Q: The target is a GNAT family acetyltransferase from Bacillota: MEDNMESIHESKNKFYIGVNEDEPIGLLNYHIEKDNLVIEHVYVTKALRGQELGVKLVERAVTYARENKLKIISNCSYADKVLTENNVYQDVL

The starting design is an antibody Fv: VH: QVQLVQSGAEVKKPGASVKVSCKAFGYTFTSDFIHWVRQAPGQGLEWVGWIDPPNGRTKYAQKFQGRVTMTRDTSISTAYMELSRLRSDDTAVYYCARDTGEEGGRIFDVWGQGTMVTVSS VL: DIQMTQSPSSVSASVGDRVTIACRASQDISDYLNWYQQRPGKAPQLLIYAADKLESGVPSRFSGSGSGTDFTLTINSLQPEDFATYYCQQSLLIPLTFGGGTKLEIK

Here is the predicted structure of the unmutated complex.
């Protein structure tokens, strides 16, 4: 349990934190549209909010985008704020 | 004080267009999505769509696709919603609301005062 | 689309009563549910977010509970100023959707 709490796993169209993808404690849903990774939603279980798990999920999406030469578009206000308030993500925006 | 101030009431004929403004005060306009929500007289709340102010990207509810256009002018911290080809069932109060940007968010913590749009022949 | 069903559609109660309003989602929305109060002629105001978190400045007689598909707004010791319509809203998926509202009348 503890070893998987901060590990981010990839499955089809999502990055998730948790023992299995059906019961994640953190989740980022996305889809690929042309050359864009489109973030649809970032979820973090209530008990763990405010511990930067949402930021880590967004950072995982950034890593994926860099590796696949994608830009990121966010349909999620939270992810948009994370990406735009820090200039280290400008290369994928 | 965080505030959204909307333009005044409008009376329109069917087939016309209306453009409602929503001016933001007391926070960084470009940091949060602006949503539009409408309420027909005596009815509940209906989400129309959102705009992302720094880049102007939008999403609309399917029922309004093709008739609604959301824009903004970041130089005056103002969002706009234009609804075209008006019909009588578009009569409603139109609200703008701020999305707080919290994890998993879409929480409307600040609402404009509403703009009554009446569509009648 | 996620359908939000509120009950009852209206309720009359006396000052001091405890009132409970239910909201049901057509699918699991975890705790992504907000409650708004709308007084006659006014814009909605946020009361509760994330199912059970009280917005700043909201009296402690308001509380929210639930997770998944079934949610409840409770008003303890009803006051005259609580005359309003109450809406739940799911915040998980676009299109964002609201319950049909519960009109609370104070006797």
């Amino acid at each position: 349990m503890e070893d998987n709490m901060e590990s981010i796993h990839e499955s089809k169209n999502k990055f998730y934190i948790g023992v299995n993808e059906d019961e994640p404690i953190g989740l980022l849903n996305y889809h690929i549209e042309k050359d864009n990774l489109v973030i649809e939603h970032v979820y973090v279980t209530k008990a763990l909010r405010g511990q930067e798990l949402g930021v880590k999920l967004v950072e995982r999406a950034v890593t994926y985008a860099r590796e696949n030469k994608l830009k990121i578009i966010s349909n999620c206000s939270y992810a948009d704020k994370v990406l735009t308030e820090n200039n280290v993500y400008q290369d994928v925006l | 004080q965080v505030q959204l101030v909307q333009s005044g009431a409008e009376v329109k004929k069917p087939g016309a267009s209306v453009k409602v403004s929503c001016k933001a005060f007391g926070y960084t306009f470009t940091s949060d999505f602006i949503h539009w929500v409408r309420q027909a007289p005596g009815q509940g709340l209906e989400w129309v769509g959102w705009i992302d102010p720094p880049n102007g990207r939008t999403k609309y509810a399917q029922k309004f696709q093709g008739r609604v256009t959301m824009t903004r002018d970041t130089s005056i911290s103002t969002a706009y919603m234009e609804l075209s080809r008006l019909r009588s069932d578009d009569t409603a109060v139109y609200y703008c609301a701020r999305d707080t940007g919290e994890e998993g968010g879409r929480i409307f913590d600040v609402w404009g005062q509403g703009t009554m749009v009446t569509v009648s022949s | 689309d996620i359908q939000m069903t509120q009950s009852p559609s209206s309720v009359s109660a006396s000052v001091g009563d405890r009132v409970t309003i239910a909201c049901r989602a057509s699918q699991d929305i975890s705790d992504y549910l907000n409650w708004y109060q709308q007084r006659p002629g006014k814009a909605p105001q946020l009361l509760i977010y994330a199912a059970d978190k009280l917005e700043s400045g909201v009296p402690s007689r308001f509380s929210g509970s639930g997770s998944g598909t079934d949610f409840t707004l409770t008003i303890n010791s009803l006051q005259p100023e609580d005359f309003a319509t109450y809406y739940c809203q799911q915040s998980l998926l676009i299109p964002l959707t609201f319950g049909g509202g519960t009109k609370l009348e104070i006797k």

How does it sit?

A: The heavy chain (HC) covers the target from Ile73 to Lys81 and reaches toward Val44 and Gly54 with CDR-H3. The light chain (LC) meets the target's Tyr43, Lys46 and Arg49. Binder residues carry HC or LC, unmarked residues are the target's, and numbering is sequential along each chain. All structures and binding changes here are computed rather than measured.

Q: The first step changes HC phenylalanine 33 to serine and HC arginine 57 to threonine. Does affinity improve?

A: No, predicted affinity is poorer. HC Phe33 lies against Asn75, Cys76, Ser77 and Asp80, while HC Arg57 touches Ile73 and hydrogen-bonds to Asn75 and the Ser74 backbone. Shorter side chains probably sacrifice these contacts, but the variant cannot be placed reliably, and neither substitution can be blamed alone.

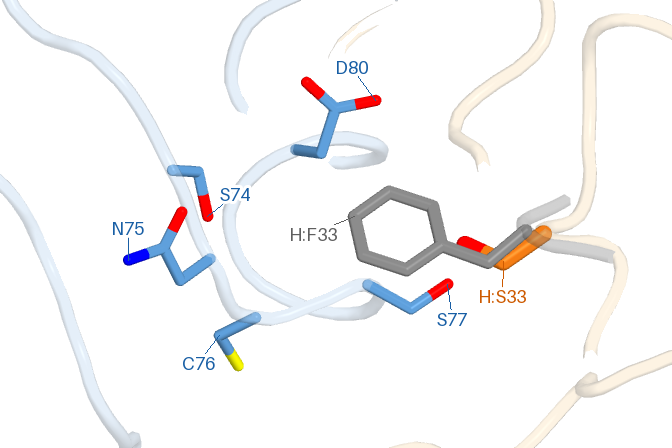
HC phenylalanine 33 to serine, overlaid on the earlier pose near Asn75 and Asp80, with the old side chain gray, the new orange and target residues blue. Here and below, any dashes link polar atoms that lie close in one sampled model; the discussion ignores those that don't recur across predictions.

Q: Should I expect HC threonine 100 to valine to boost binding?

A: No, expect about the same binding. Either residue at this CDR-H3 position only grazes Lys81, so the hydroxyl seems to add little. Threonine stays.

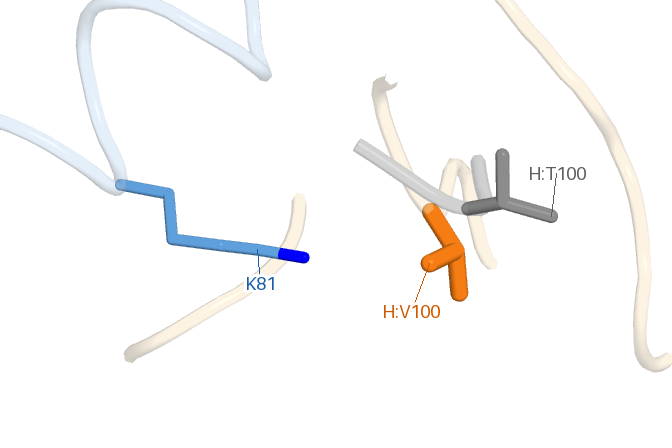
HC threonine 100 to valine, beside Lys81.

Q: Is HC glycine 101 to methionine with HC glutamate 103 to lysine beneficial, detrimental or neutral?

A: Strongly detrimental, by prediction. HC Glu103 hydrogen-bonds to Tyr78 and the backbone of Gly50 and Gly54, a site probably ill-suited to lysine. Methionine also adds bulk near Ser77 and Tyr78. No dependable pose emerges, and the two effects cannot be separated.

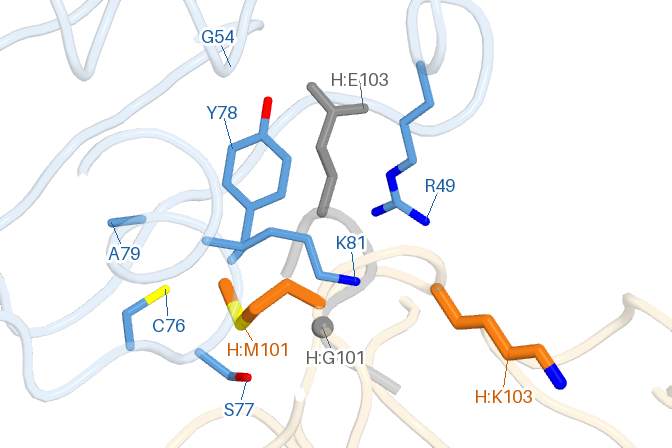
HC glycine 101 to methionine and HC glutamate 103 to lysine, overlaid on the earlier pose near Arg49, Tyr78 and Lys81.

Q: How would you classify HC proline 54 to tyrosine?

A: Affinity-enhancing in the model. The CDR-H2 proline has no lasting target contact, whereas tyrosine reaches Thr84, plausibly extending the interface along that helix. This becomes the best design so far.

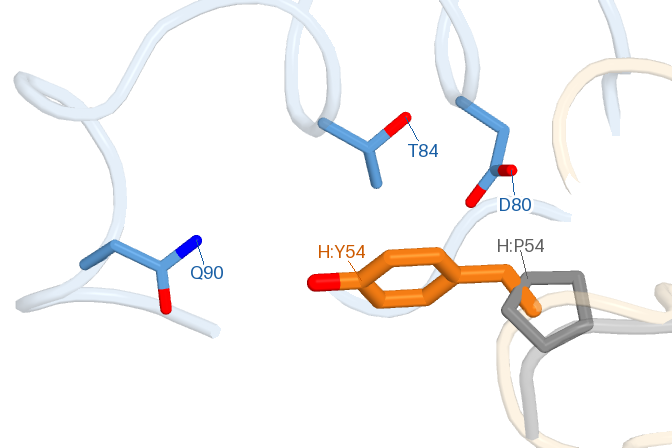
HC proline 54 to tyrosine, with Asp80, Thr84 and Gln90.

Q: On that design, is HC glycine 101 to aspartate good or bad news?

A: Bad news for predicted binding. Aspartate forms a salt bridge with Lys81, but HC Asp32 loses its own, and HC Thr100 loses a backbone hydrogen bond to the same lysine. The new pairing seems to displace more than it supplies.

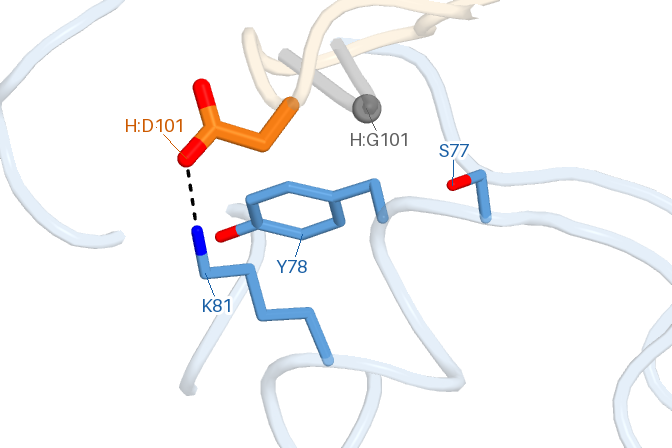
HC glycine 101 to aspartate, with Ser77, Tyr78 and Lys81.

Q: Does LC leucine 93 to isoleucine give better affinity?

A: No, computed affinity is about equal, so leucine stays. Neither CDR-L3 residue holds a target contact. A backbone hydrogen bond between HC Gly104 and Val42 disappears without evident cost.

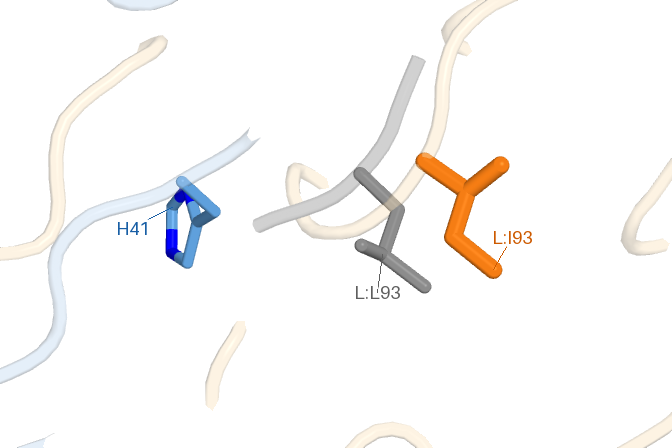
LC leucine 93 to isoleucine, with His41.

Q: Is a boost likely from LC aspartate 52 to threonine?

A: No, expect a steep decline. This CDR-L2 aspartate forms a salt bridge with Lys46, which neutral threonine cannot do. Losing negative charge beside a basic loop may matter, though the variant's pose is too uncertain to tell.

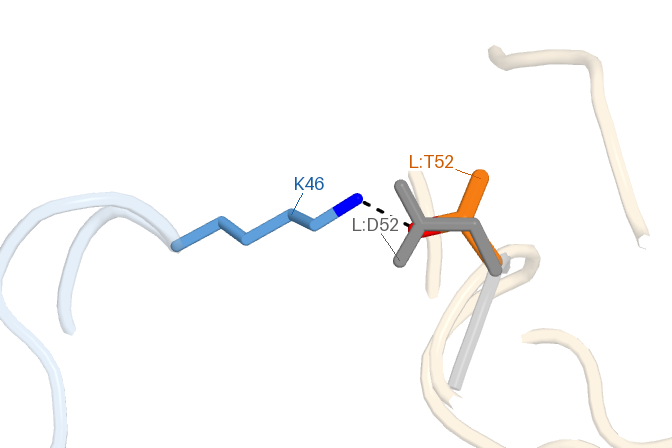
LC aspartate 52 to threonine, with Lys46.

Q: Which label fits HC aspartate 52 to asparagine together with LC serine 91 to valine?

A: Beneficial, the model predicts, and both carry forward. HC Asp52 sits near the similarly charged Asp80, and asparagine replaces that repulsion with a hydrogen bond. HC Tyr54 also gains a bond to Gln90. Neither residue at LC position 91 makes steady contact, so asparagine is the likelier cause, but this step does not isolate it.

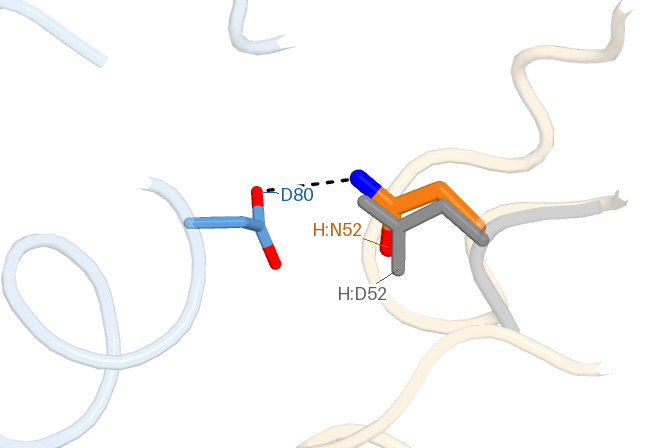
HC aspartate 52 to asparagine, beside Asp80.

Q: Is LC lysine 53 to serine affinity-enhancing, affinity-reducing or neutral?

A: Strongly affinity-enhancing in the predictions. Lysine only brushes Lys46, while serine hydrogen-bonds to Arg49. Removing a positive charge from CDR-L2 probably suits this basic loop. The HC gains contacts with Ser77 and Lys81, although LC Asp31 and LC Asp52 lose their salt bridges. This is now the best design so far.

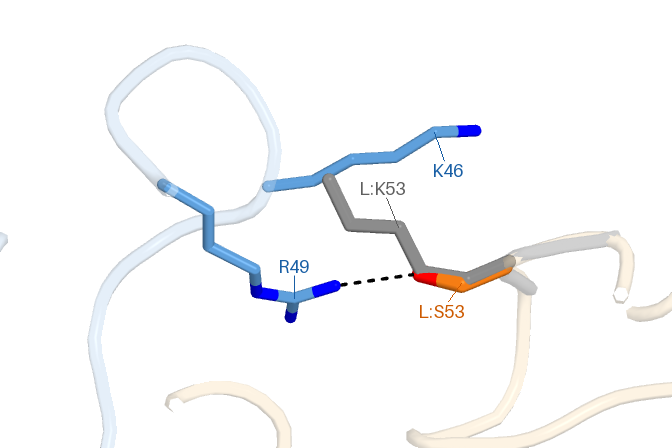
LC lysine 53 to serine near Lys46 and Arg49, with the old binder overlaid on the new pose.

Q: Does HC glutamate 103 to threonine with LC alanine 50 to tryptophan improve on its affinity?

A: No, modelled affinity is much poorer. Threonine still touches Val44 and Tyr78 but lacks glutamate's hydrogen bonds to the Gly50 and Gly54 backbone. The CDR-L2 tryptophan rests against Arg49, which alanine only skims. Lost reach in CDR-H3 is a plausible cause, though tryptophan may contribute.

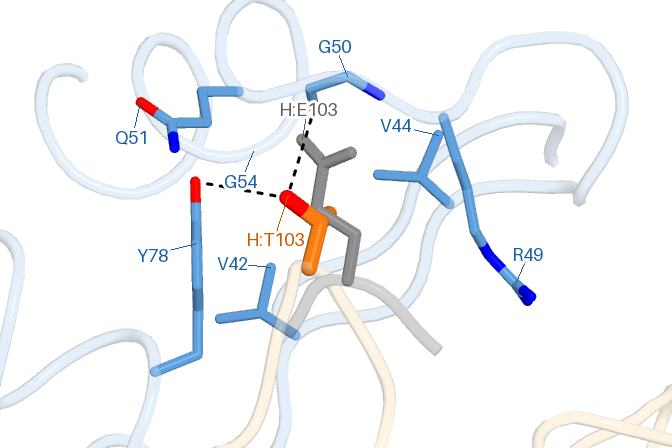
HC glutamate 103 to threonine, with Val44, Gly50, Gly54 and Tyr78.

Q: Should LC valine 91 to phenylalanine boost binding?

A: No, expect a large drop. Valine lightly touches His41, while phenylalanine finds no stable partner. HC Phe33 and HC Arg57 also lose contacts, suggesting that bulk in CDR-L3 disturbs how the HC sits.

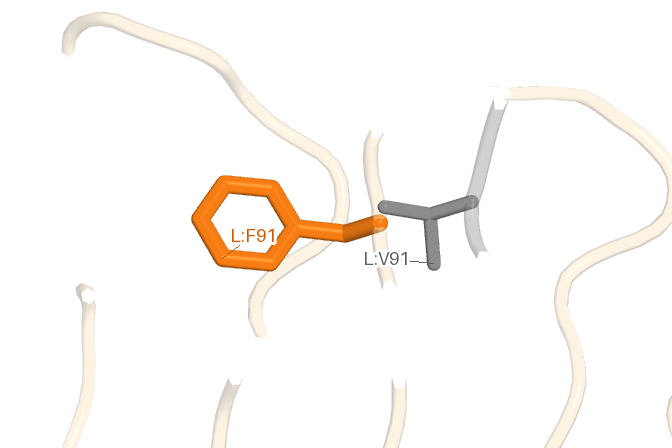
LC valine 91 to phenylalanine, with no target residue close enough to show.

Q: Choose a label for HC phenylalanine 33 to histidine.

A: Detrimental, as computed. Histidine keeps the Ser77 contacts and adds a hydrogen bond to Asp80, but stops packing against Asn75, Cys76 and Asp80. Broad nonpolar coverage seems worth more at this CDR-H1 position than an extra polar bond.

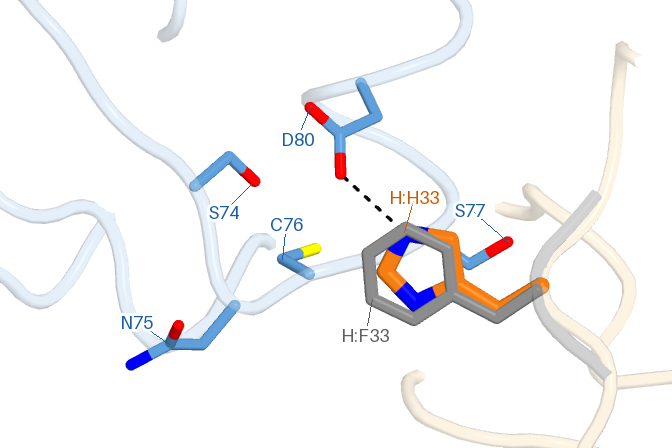
HC phenylalanine 33 to histidine, with Asn75, Cys76, Ser77 and Asp80.

Q: How does HC asparagine 52 to tyrosine classify?

A: As affinity-reducing in the model. Tyrosine trades the Asp80 hydrogen bond for packing against Asp80, Lys81 and Thr84. The binder shifts, and despite new contacts elsewhere, HC Phe33 leaves Asn75 and Cys76. The ring may be too large for the earlier fit.

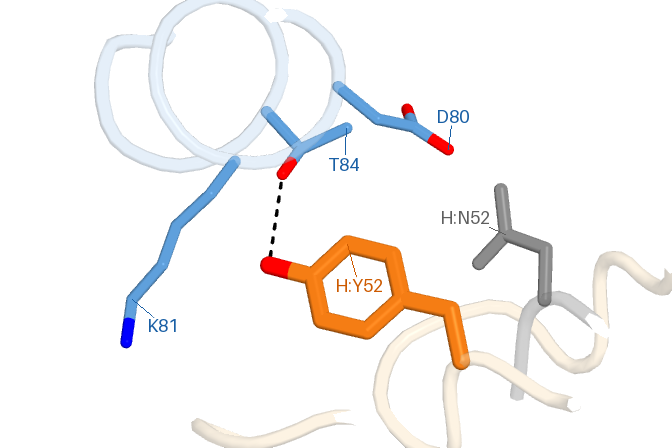
HC asparagine 52 to tyrosine, with Asp80, Lys81 and Thr84.

Q: Is LC tyrosine 49 to tryptophan good or bad news?

A: The prediction is bad news. Either ring at this framework position only grazes Arg49, but with tryptophan, LC Ser53 loses its hydrogen bond to that arginine. The cost may therefore be indirect.

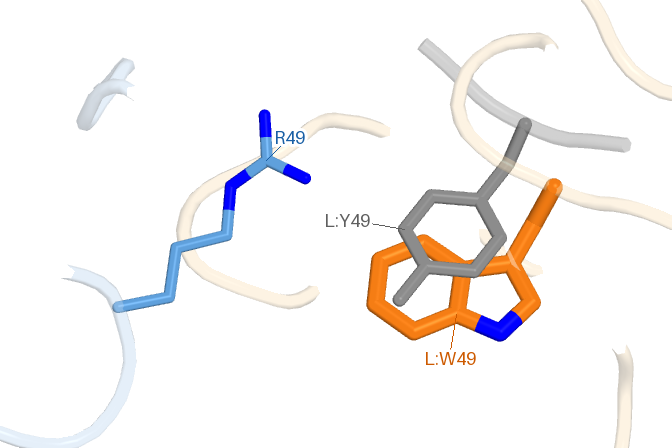
LC tyrosine 49 to tryptophan, beside Arg49.

Q: Does HC aspartate 99 to methionine give better affinity than the best design so far?

A: No, far poorer predicted affinity. Aspartate sits against Ser77 with a backbone hydrogen bond, whereas methionine hardly meets it. HC Thr100 and HC Arg106 lose hydrogen bonds too, so the longer, nonpolar side chain may unsettle CDR-H3.

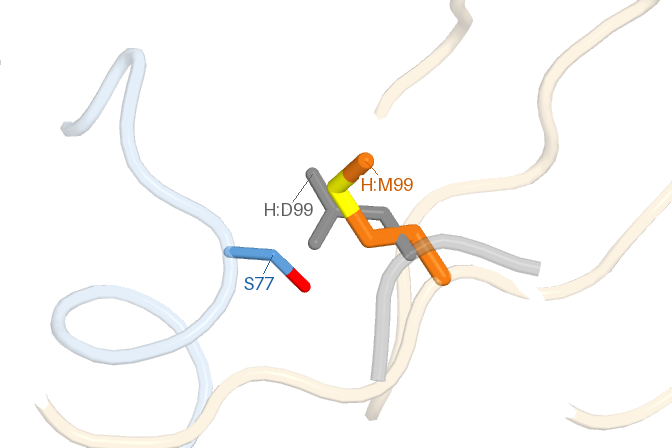
HC aspartate 99 to methionine, beside Ser77.

Q: Should I expect a boost from HC glutamate 103 to lysine alone?

A: No, expect a sharp decline. Glutamate nestles among Val44, Arg49, Gly54 and Tyr78, probably accepting hydrogen bonds from the Gly50 and Gly54 backbone amides. Lysine's positive tip cannot accept them and may be repelled by Arg49. It keeps no steady contact, and the binder shifts.

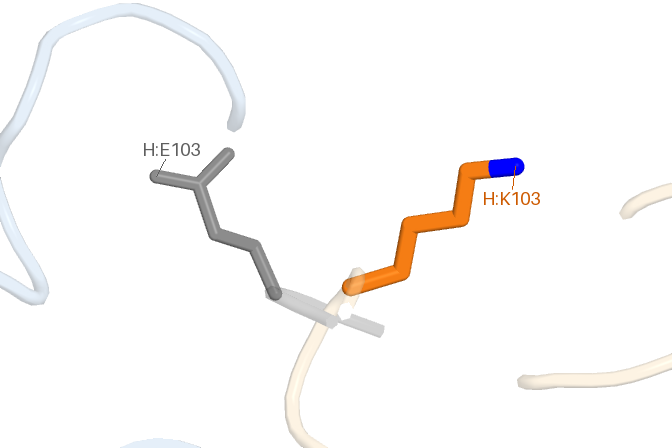
HC glutamate 103 to lysine, with the old binder overlaid on the new pose and no target residue close enough to show.

Q: Is HC phenylalanine 33 to leucine beneficial, detrimental or neutral?

A: Detrimental, by prediction. Of phenylalanine's partners, leucine retains only Ser77. The pose moves, and HC Arg57 loses its hold on Ile73, Ser74 and Asn75. Hydrophobicity alone apparently cannot replace the flat ring.

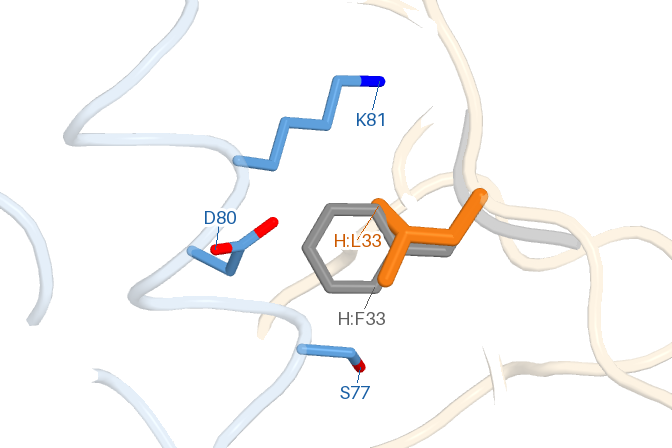
HC phenylalanine 33 to leucine near Ser77, Asp80 and Lys81, with the old binder overlaid on the new pose.

Q: How would you classify HC glycine 101 to lysine?

A: Strongly affinity-reducing, as modelled. Glycine makes a backbone hydrogen bond with Lys81, whereas lysine presses a like charge against it, and the HC Asp32 salt bridge disappears. Since aspartate also fares worse here, limited room probably matters as well as charge.

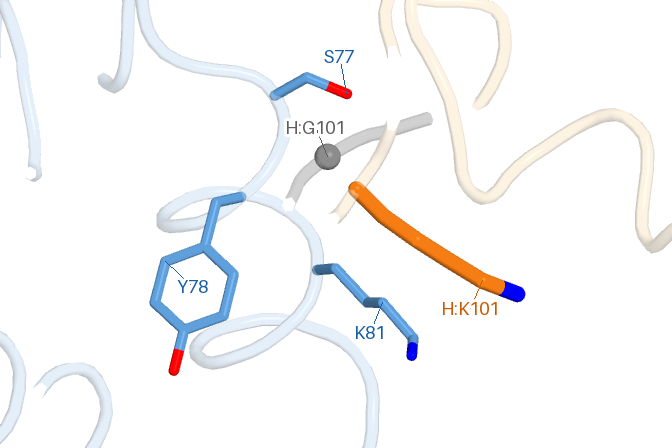
HC glycine 101 to lysine, with Ser77, Tyr78 and Lys81.

Q: Which design ranks best overall?

A: The one combining HC aspartate 52 to asparagine, HC proline 54 to tyrosine, LC serine 91 to valine and LC lysine 53 to serine. Its predicted binding is far better than the starting design's, and its interface is modelled with confidence.

Its sequence is: VH: QVQLVQSGAEVKKPGASVKVSCKAFGYTFTSDFIHWVRQAPGQGLEWVGWINPYNGRTKYAQKFQGRVTMTRDTSISTAYMELSRLRSDDTAVYYCARDTGEEGGRIFDVWGQGTMVTVSS VL: DIQMTQSPSSVSASVGDRVTIACRASQDISDYLNWYQQRPGKAPQLLIYAADSLESGVPSRFSGSGSGTDFTLTINSLQPEDFATYYCQQVLLIPLTFGGGTKLEIK

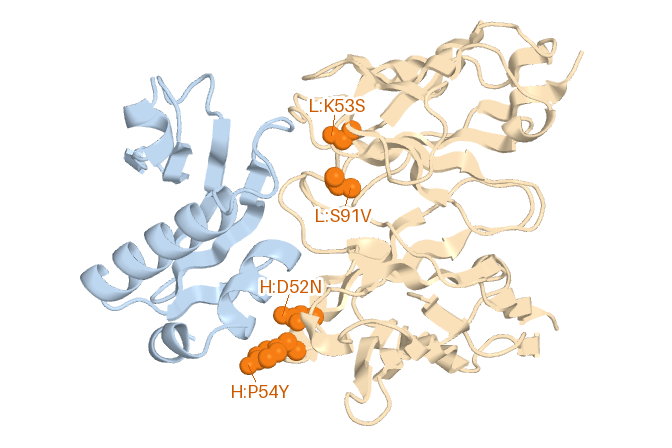
The final complex, with the target pale blue, the binder pale orange and side chains that differ from the start as orange spheres.

Q: What does this target want from a binder?

A: The predictions favor an interface built on HC Glu103, whose carboxylate reaches the Gly50 and Gly54 backbone, and HC Phe33, whose nonpolar ring covers Asn75 through Ser77. In support, they favor aspartate at HC position 99 and glycine at HC position 101, leaving Lys81 to pair with HC Asp32. CDR-H2 does best with the compact, neutral HC Asn52 beside Asp80 and the aromatic HC Tyr54 against Thr84. Facing Lys46 and Arg49, the preference is for acidic LC Asp52 and small, polar LC Ser53.

They disfavor lysines near the target's basic residues and larger rings at HC position 52 or LC positions 49 and 91. A new salt bridge or hydrogen bond can still leave predicted binding weaker when it displaces existing contacts.